Engineer: The target is a plasmid stabilization system protein from Acinetobacter: MKVIFTKQAENDLEQIADFIALDNPIRALSFIKELEQKSLAIADMPKAFPIVSELPELNIRRRVYQNYSIFFCIEVEGIFIVRILNSTMNYTALFES

The starting antibody Fv is: VH: EVQLVESGGGLVQPGGSLRLSCAASGFTFKFYTMHWVRQAPGKGLEWVASIEVFDGDTSYADSVKGRFTISADTSKNTAYLQMNSLRAEDTAVYYCARETNSYDVGGRNEYFDYWGQGTLVTVSS VL: DIQMTQSPSSLSASVGDRVTITCRASQSISSYLAWYQQKPGKAPKLLIYSASSLQSGVPSRFSGSRSGTDFTLTISSLQPEDFATYYCQQYKSLPLTFGQGTKVEIK

Here is the predicted structure of the unmutated complex.
């Protein structure tokens, strides 16, 4: 089962990298690769990660890694990574559009 | 099975308007970028516009900027091209096309893995 | 804007011939190049992406290569169903641009 990054998820990763790079550019690069690898590994057992209960109609699941949440959907094409956000963010409003 | 079906083409006078539709099926429409590409009779292909369906971000070729508006309706799995102030040089077969998605962060994927059959727009007095 | 210059504009070949079509970018596009086949009255069909990667379901007689800003589509043994017009397309940057096309006629 393949893992597909949406353009919004790619933009999220760029913003995370830019934020970390303000203090530690080398860590920004290594951390983005860690998030990518954790996203790709979702395909090993995608249903092991819980559905976001606040948004049940969207069937969005969440994998937590450090201070970040990787939001994804299981679809016929594969696993779509839809957002990658700081875990403290109020993300419900971001999925309502 | 991925399908894209265009409709709304026809004959229109210069300065007129048309709205094209691209009905999509067989994939999760909201996660894709949709494009319009046109081909004047006997000519090559010209990219016209794109929309990232999820967030509504759009881009346009300079030749249509300010006259054409691309949009999408996720409840109908349909992309649209509103064409205003039509000119003779807008005469073409209009295709909707689906941009593939990335498997890797930072890769570019603005090529088209599925196309509709096309709809003919003729701008003539 | 990135111009894509395609050559030849047309060619005729026999079944079984090796056919080569060239596309040159006006500036570096890395490997962000696709090839399409279009038969009369039909939509284009994706053959090659990333300069050399074969799209699923496309026969292995089709191949792509890159040398700097020069890109080549090769049909190793031309078949009757390969009668078509071929287009290259760059996707390094907007606006997305296509070559002018190469019409392949089978003798």
């Amino acid at each position: 089962m393949k893992v597909i990054f949406t353009k919004q998820a790619e933009n999220d990763l760029e913003q995370i990298a830019d934020f970390i790079a303000l203090d530690n550019p080398i860590r920004a690069l290594s951390f983005i690769k860690e998030l990518e690898q954790k996203s790709l590994a979702i395909a090993d057992m995608p249903k092991a990660f819980p559905i976001v209960s606040e948004l049940p109609e969207l069937n969005i699941r969440r994998r937590v890694y450090q201070n970040y949440s990787i939001f994804f959907c299981i679809e016929v094409e594969g696993i779509f990574i839809v957002r990658i956000l700081n875990s403290t963010m109020n993300y419900t409003a971001l999925f309502e559009s | 099975e991925v399908q894209l079906v265009e409709s709304g083409g026809g004959l229109v006078q210069p300065g007129g308007s048309l709205r094209l539709s691209c009905a999509a099926s067989g994939f999760t429409f909201k996660f894709y970028t949709m494009h319009w590409v046109r081909q004047a009779p006997g000519k090559g292909l010209e990219w016209v516009a794109s929309i990232e369906v999820f967030d509504g971000d759009t881009s346009y070729a300079d030749s249509v900027k300010g006259r054409f508006t691309i949009s999408a309706d996720t409840s109908k799995n349909t992309a649209y091209l509103q064409m205003n102030s039509l000119r003779a040089e807008d005469t073409a077969v209009y295709y909707c096309a689906r941009e593939t998605n990335s498997y890797d962060v930072g890769g570019r994927n603005e090529y088209f893995d599925y196309w509709g059959q096309g709809t003919l727009v003729t701008v003539s007095s | 804007d990135i111009q894509m210059t395609q050559s030849p504009s047309s060619l005729s070949a026999s079944v079984g011939d090796r056919v080569t079509i060239t596309c040159r970018a006006s500036q570096s596009i890395s490997s962000y190049l696709a090839w399409y086949q279009q038969k009369p009255g039909k939509a284009p069909k994706l053959l090659i992406y990333s300069a050399s990667s074969l799209q699923s379901g496309v026969p292995s007689r089709f191949s792509g290569s890159r040398s700097g800003t020069d890109f080549t589509l090769t049909i190793s043994s031309l078949q009757p169903e390969d009668f078509a017009t071929y287009y290259c397309q760059q996707y390094k940057s907007l606006p997305l641009t296509f070559g002018q096309g190469t019409k392949v006629e089978i003798k």

Analyst: The structures and binding effects here all come from a model, with nothing measured.

Engineer: Numbering sequentially along each chain, the first change is VH D55→M, in CDR-H2. What does the aspartate touch, and how does the mutant fare?

Analyst: The starting design has no reliable placement, so its contacts are unknown. The change is predicted to improve binding greatly. Methionine rests against target Q8, and trading a charge for a flexible, nonpolar chain probably helps the loop settle. This becomes the best design so far.

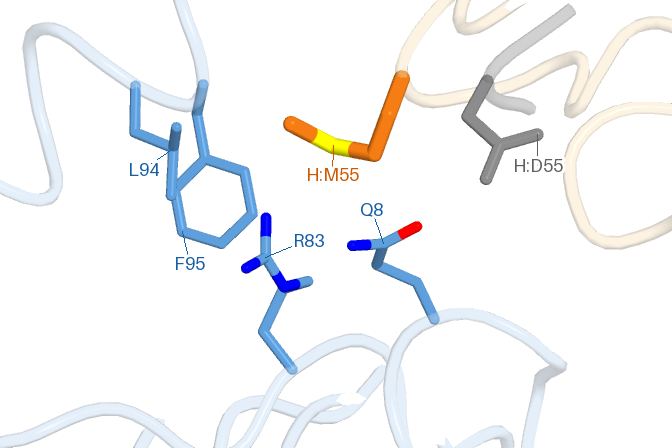
VH D55→M with target Q8, R83, L94 and F95; the old side chain is gray, the new one orange and the target blue. Each close-up shows one of several predicted models, with close polar atoms joined by dashes; the discussion ignores those that don't recur across predictions.

Engineer: VH F31, in CDR-H1, lies against target T6, C73, E75, F80 and V82. What about F31→V?

Analyst: It scores far below the best design so far. Valine reaches only target I4 and F80, while VH T28 loses target F80 and VH Y32 loses target E77. It seems too short to fill the ring's place.

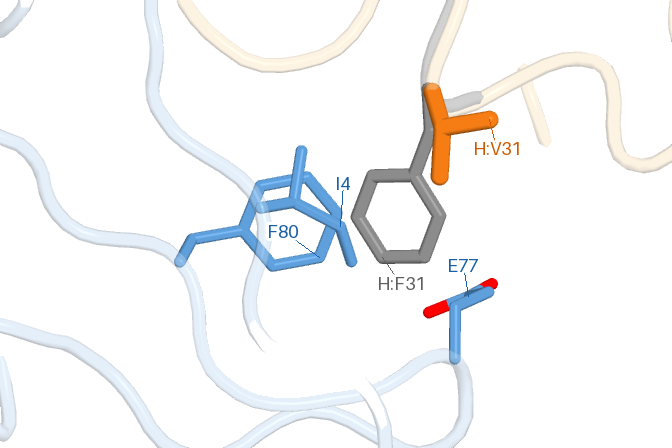
VH F31→V, with the designs overlaid, beside target I4, E77 and F80.

Engineer: VH Y32 hydrogen-bonds to target E77 and leans on both it and F80. What does Y32→D do?

Analyst: It is predicted to destabilize the complex severely, and the model cannot place the antibody with confidence. Losing the ring and putting a negative charge near E77 may both contribute.

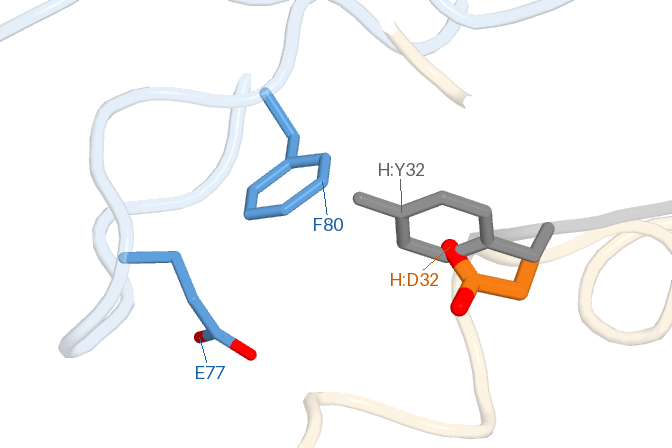
VH Y32→D with target E77 and F80.

Engineer: VH T28, also in CDR-H1, touches target E75 and F80, and hydrogen-bonds to E77 through backbone and side chain. And T28→E?

Analyst: That comes out far behind in the prediction, with no dependable pose. A longer, acidic side chain probably fits poorly beside two target glutamates.

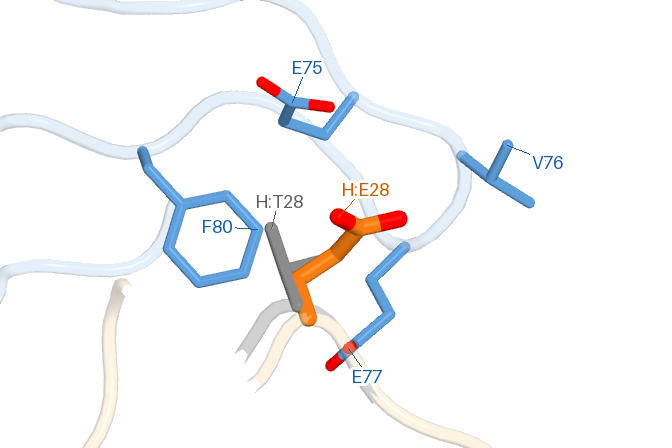
VH T28→E with target E75, V76, E77 and F80.

Engineer: In CDR-H2, VH F54 rests on target V82 and F95. How does F54→I compare?

Analyst: It is predicted to impair binding heavily, leaving the pose uncertain. Isoleucine is hydrophobic too, so the ring's flat shape or reach may be what matters.

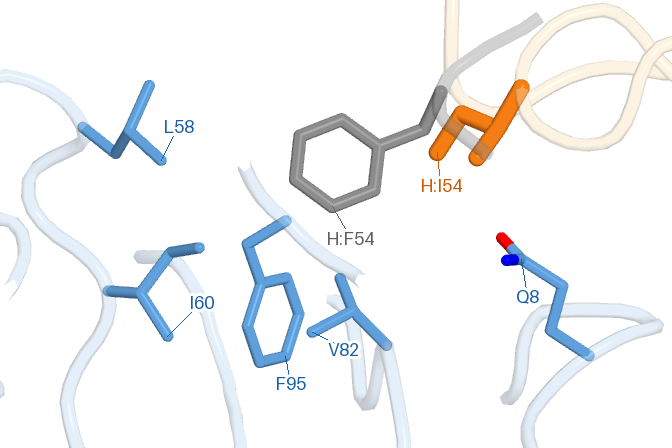
VH F54→I with target Q8, L58, I60, V82 and F95.

Engineer: VH Y103, in CDR-H3, lies along target K2 and I4. What happens with Y103→E?

Analyst: The mutant scores above the best design so far and replaces it. Glutamate gives up I4 but stays against K2 and forms a salt bridge with it. Complementary charge appears worth more here than a ring.

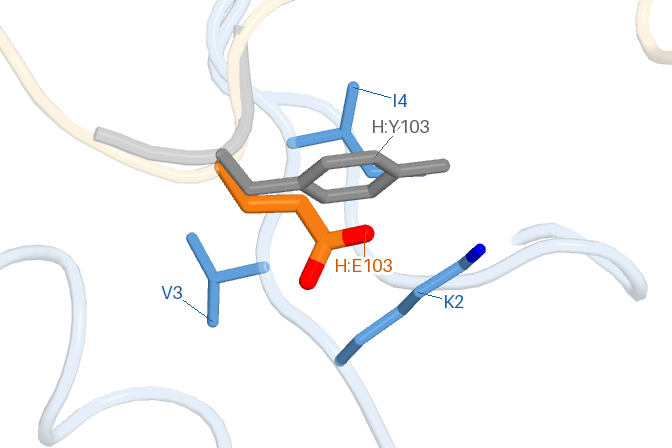
VH Y103→E with target K2, V3 and I4.

Engineer: VH F31 now contacts target C73, E75, F80 and V82. What about F31→Y?

Analyst: It comes out far behind in the prediction. Tyrosine keeps those partners, adds target T6 and hydrogen-bonds to E75. However, VH K30 loses its salt bridge to target E75, VH Y32 its hydrogen bond to E77, and VH T28 its contact with F80. Accommodating the hydroxyl may disturb the rest of the loop.

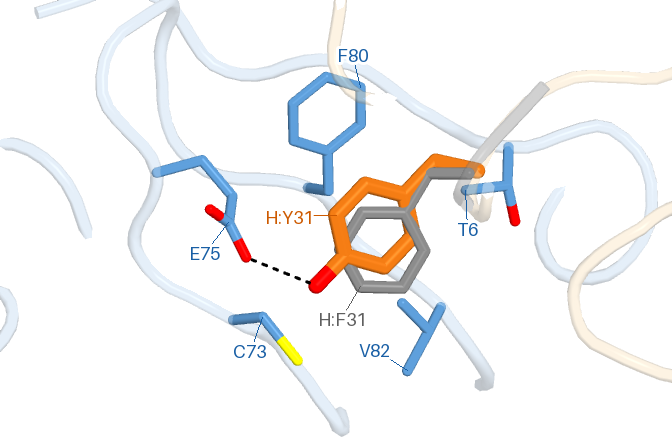
VH F31→Y with target T6, C73, E75, F80 and V82.

Engineer: How about Y32→A, at the VH tyrosine that meets target E77 and F80?

Analyst: A large loss of binding is predicted. Alanine makes no lasting contact, and VH F54, M55 and E99 lose target I60, L94 and K7, respectively. No charge is added, so the missing tyrosine itself seems responsible.

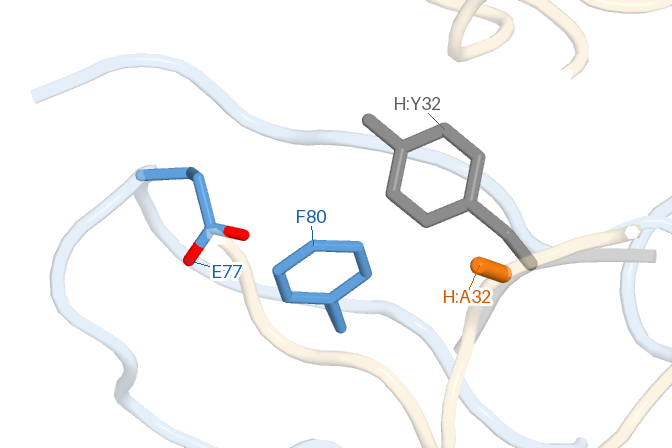
VH Y32→A with target E77 and F80.

Engineer: VH E52, in CDR-H2, only grazes target Q8. What does E52→Q do?

Analyst: It scores about level with the best design so far and is not kept. Glutamine lies against target K7. The two side chains are similar in shape, and the charge appears dispensable.

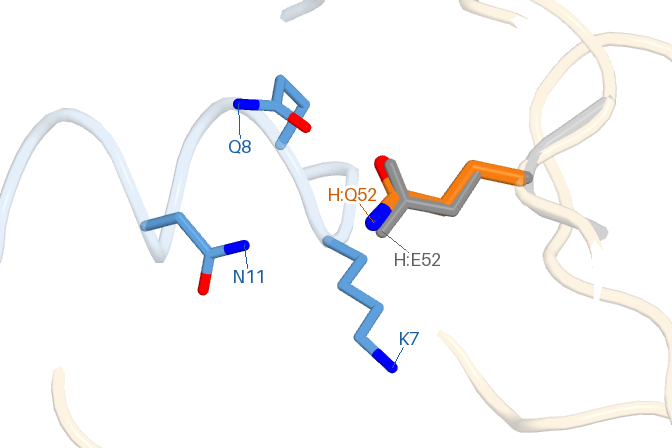
VH E52→Q with target K7, Q8 and N11.

Engineer: And VH E52→H, from that same light contact with target Q8?

Analyst: This is predicted to destabilize the complex greatly. Histidine also reaches target K7, but VH T28, K30 and Y32 each lose an interaction in CDR-H1. Since glutamine is tolerated, the rigid ring is a likelier cause than the lost charge.

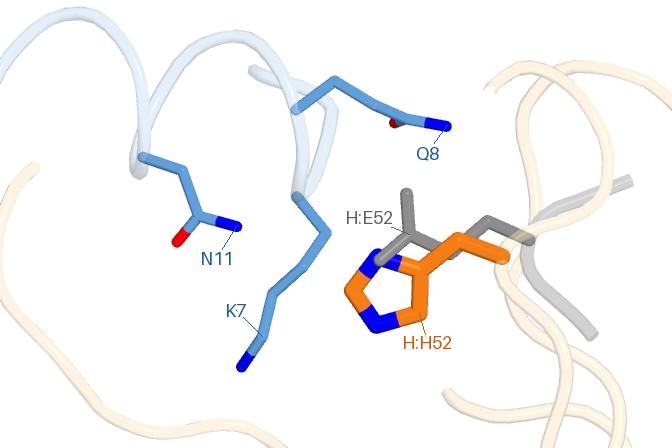
VH E52→H with target K7, Q8 and N11.

Engineer: VH V105, in CDR-H3, nestles against target F5, L13 and E36, with a backbone hydrogen bond to E36. What of V105→I?

Analyst: Predicted binding is essentially unchanged, so valine stays. Isoleucine touches the same residues without that hydrogen bond. There seems to be room for the extra carbon but no net benefit.

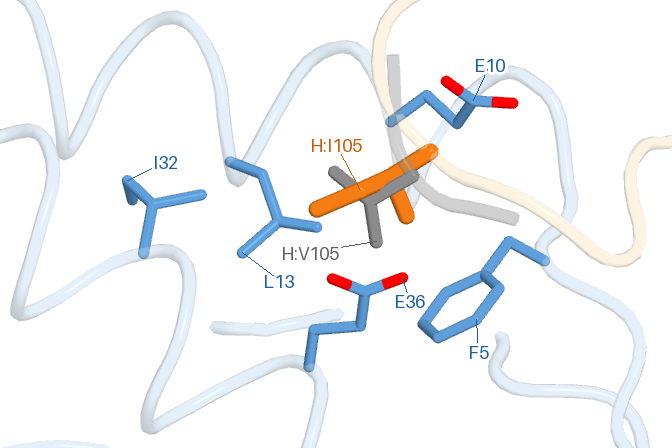
VH V105→I with target F5, E10, L13, I32 and E36.

Engineer: VH E110, in the same loop, lies against target K7 and forms a salt bridge with it. How does E110→W fare?

Analyst: It comes out about even in the prediction and is not adopted. Tryptophan still contacts K7, and its broad ring may compensate for the missing salt bridge.

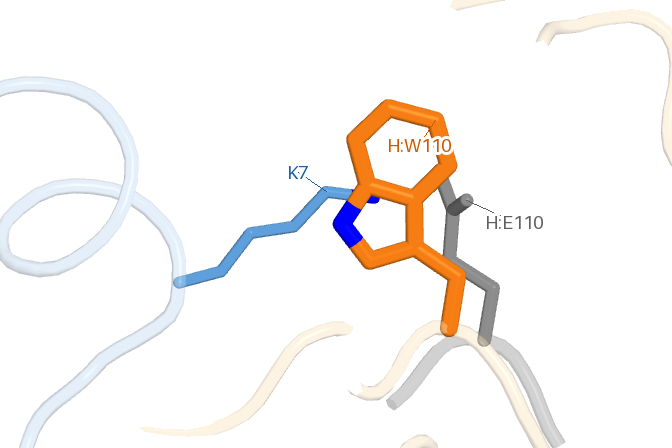
VH E110→W with target K7.

Engineer: Back at VH T28, with its hydrogen bonds to target E77 and contacts with E75 and F80, what about T28→H?

Analyst: It scores far below the best design so far, without a trustworthy pose. Histidine is not acidic, so this result and the glutamate one together suggest limited space.

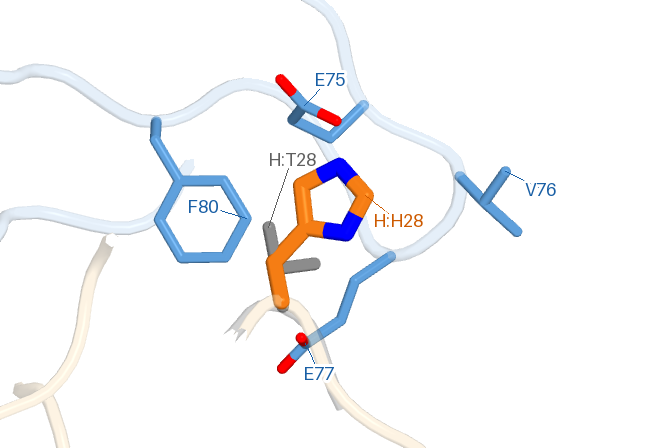
VH T28→H, overlaid on the earlier design's pose, with target E75, V76, E77 and F80.

Engineer: And VH T28→A, at that same spot among target E75, E77 and F80?

Analyst: It is predicted to impair binding, though less than the larger replacements. Alanine keeps the packing and the backbone hydrogen bond, but loses the side-chain bond to E77. VH K30 also loses its salt bridge, and VH F54 leaves target I60. Threonine's hydroxyl probably helps position the loop.

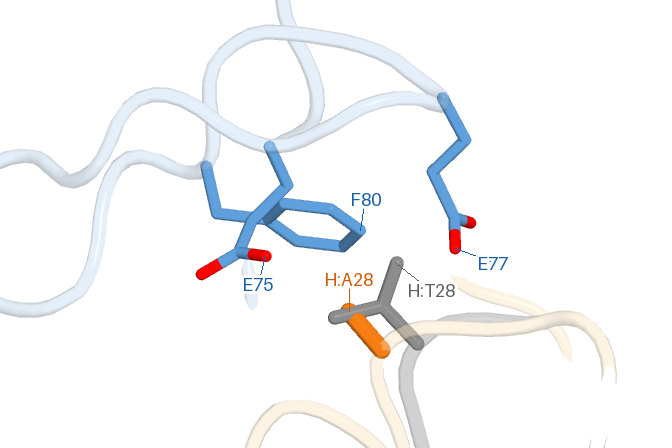
VH T28→A with target E75, E77 and F80.

Engineer: What does VH F31→R do where the ring covers target C73, E75, F80 and V82?

Analyst: It comes out far behind in the prediction, and no clear pose emerges. Despite nearby E75, this patch is largely nonpolar, and burying a charge there is likely costly.

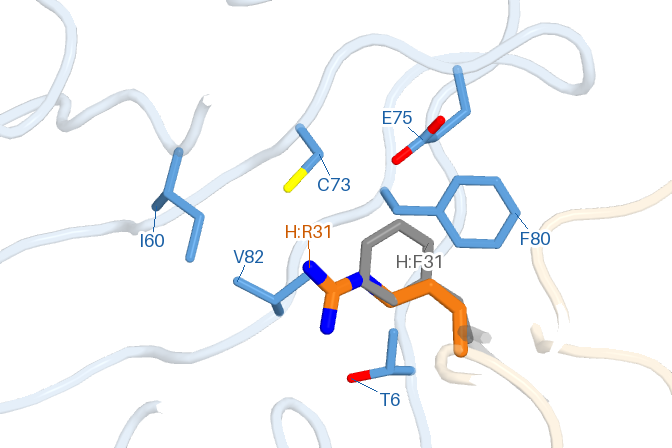
VH F31→R with target T6, I60, C73, E75, F80 and V82.

Engineer: VH D104, in CDR-H3, sits close to the similarly charged target E36. What about D104→T?

Analyst: That is predicted to stabilize the complex, and it becomes the best design so far. Threonine only brushes target F5, E10 and E36, so the gain probably comes from relieving repulsion.

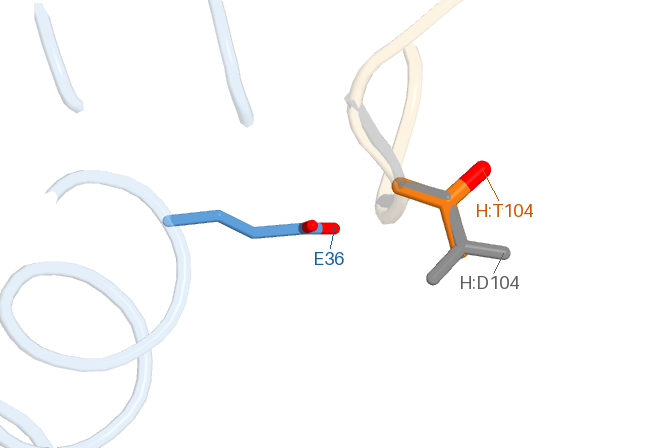
VH D104→T with target E36.

Engineer: VH Y32 still engages target E77 and F80. How does Y32→V do?

Analyst: It scores far below the best design so far. Valine has no persistent contact, and VH E99 loses target K7, although VH F31 gains target T6 and VH S102 hydrogen-bonds to target E10. Like aspartate and alanine, valine apparently lacks the reach needed.

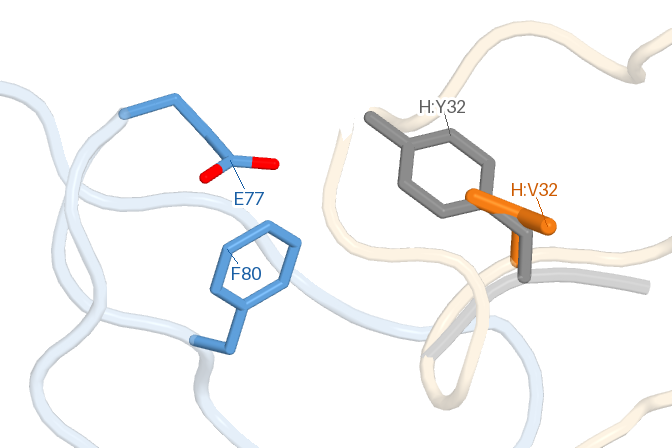
VH Y32→V with target E77 and F80.

Engineer: And VH F31→A, again at the ring on target C73, E75, F80 and V82?

Analyst: It is predicted to impair binding sharply. The antibody shifts, leaving alanine against target I4 and F80. VH T28 loses its hydrogen bonds to target E77, which now pairs with VH K30. The phenyl ring seems to hold the loop in register.

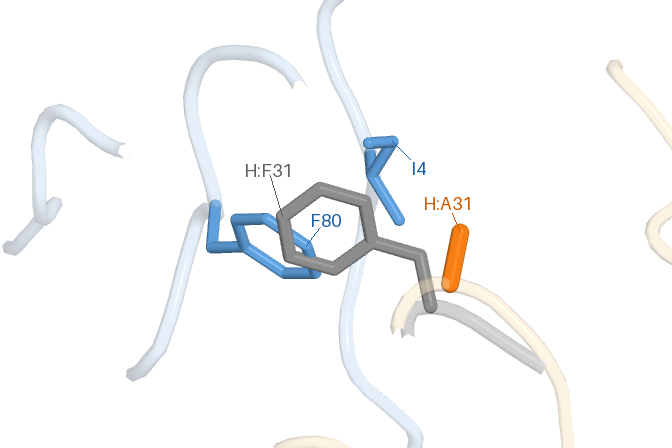
VH F31→A, with the designs overlaid, beside target I4 and F80.

Engineer: Which design is best overall?

Analyst: The one carrying VH D55→M, Y103→E and D104→T, with VL unchanged. It scores far above the start and has a confidently modelled interface.

Its sequence is: VH: EVQLVESGGGLVQPGGSLRLSCAASGFTFKFYTMHWVRQAPGKGLEWVASIEVFMGDTSYADSVKGRFTISADTSKNTAYLQMNSLRAEDTAVYYCARETNSETVGGRNEYFDYWGQGTLVTVSS VL: DIQMTQSPSSLSASVGDRVTITCRASQSISSYLAWYQQKPGKAPKLLIYSASSLQSGVPSRFSGSRSGTDFTLTISSLQPEDFATYYCQQYKSLPLTFGQGTKVEIK

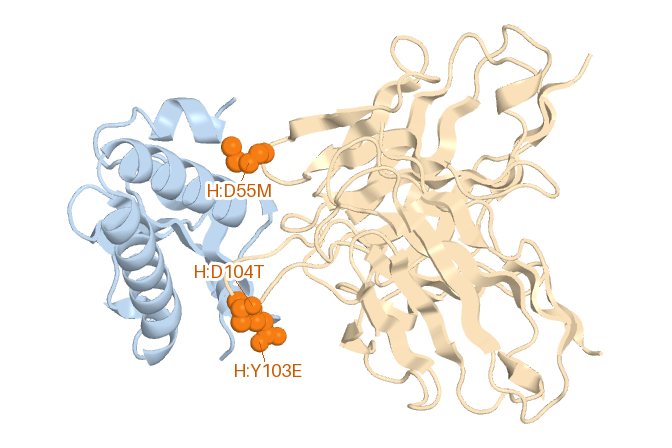
The whole final complex, with the target pale blue, the antibody pale orange and side chains that differ from the start as orange spheres.

Engineer: What does this target want from a binder?

Analyst: The predicted contacts come from VH, and CDR-H1 is especially demanding. The predictions favor phenylalanine at VH 31 on target C73, E75, F80 and V82, with tyrosine at VH 32 and a small hydroxyl side chain at VH 28 bonding to target E77. VH K30 pairs with target E75.

In CDR-H2, they favor an aromatic VH F54 on target I60 and F95, and a nonpolar VH M55, which ends up on target L94 and F95. VH 52 accepts glutamate or glutamine.

In CDR-H3, they favor an acid at VH 103 by target K2, although the final model shows contact without the salt bridge, and a neutral VH 104 near target E36. Valine or isoleucine at VH 105 suits target F5 and L13. VH E99 and E110 pair with target K7, though tryptophan serves about as well at 110. The backbones of VH S102 and G106 hydrogen-bond to target F5 and E10.

The predictions argue against shrinking the rings at VH 31, 32 and 54, adding bulk at VH 28 or histidine at VH 52, and placing acids beside target E36, E75 or E77. Even an added hydrogen bond, as with tyrosine at VH 31, can accompany a large predicted loss when neighboring contacts give way.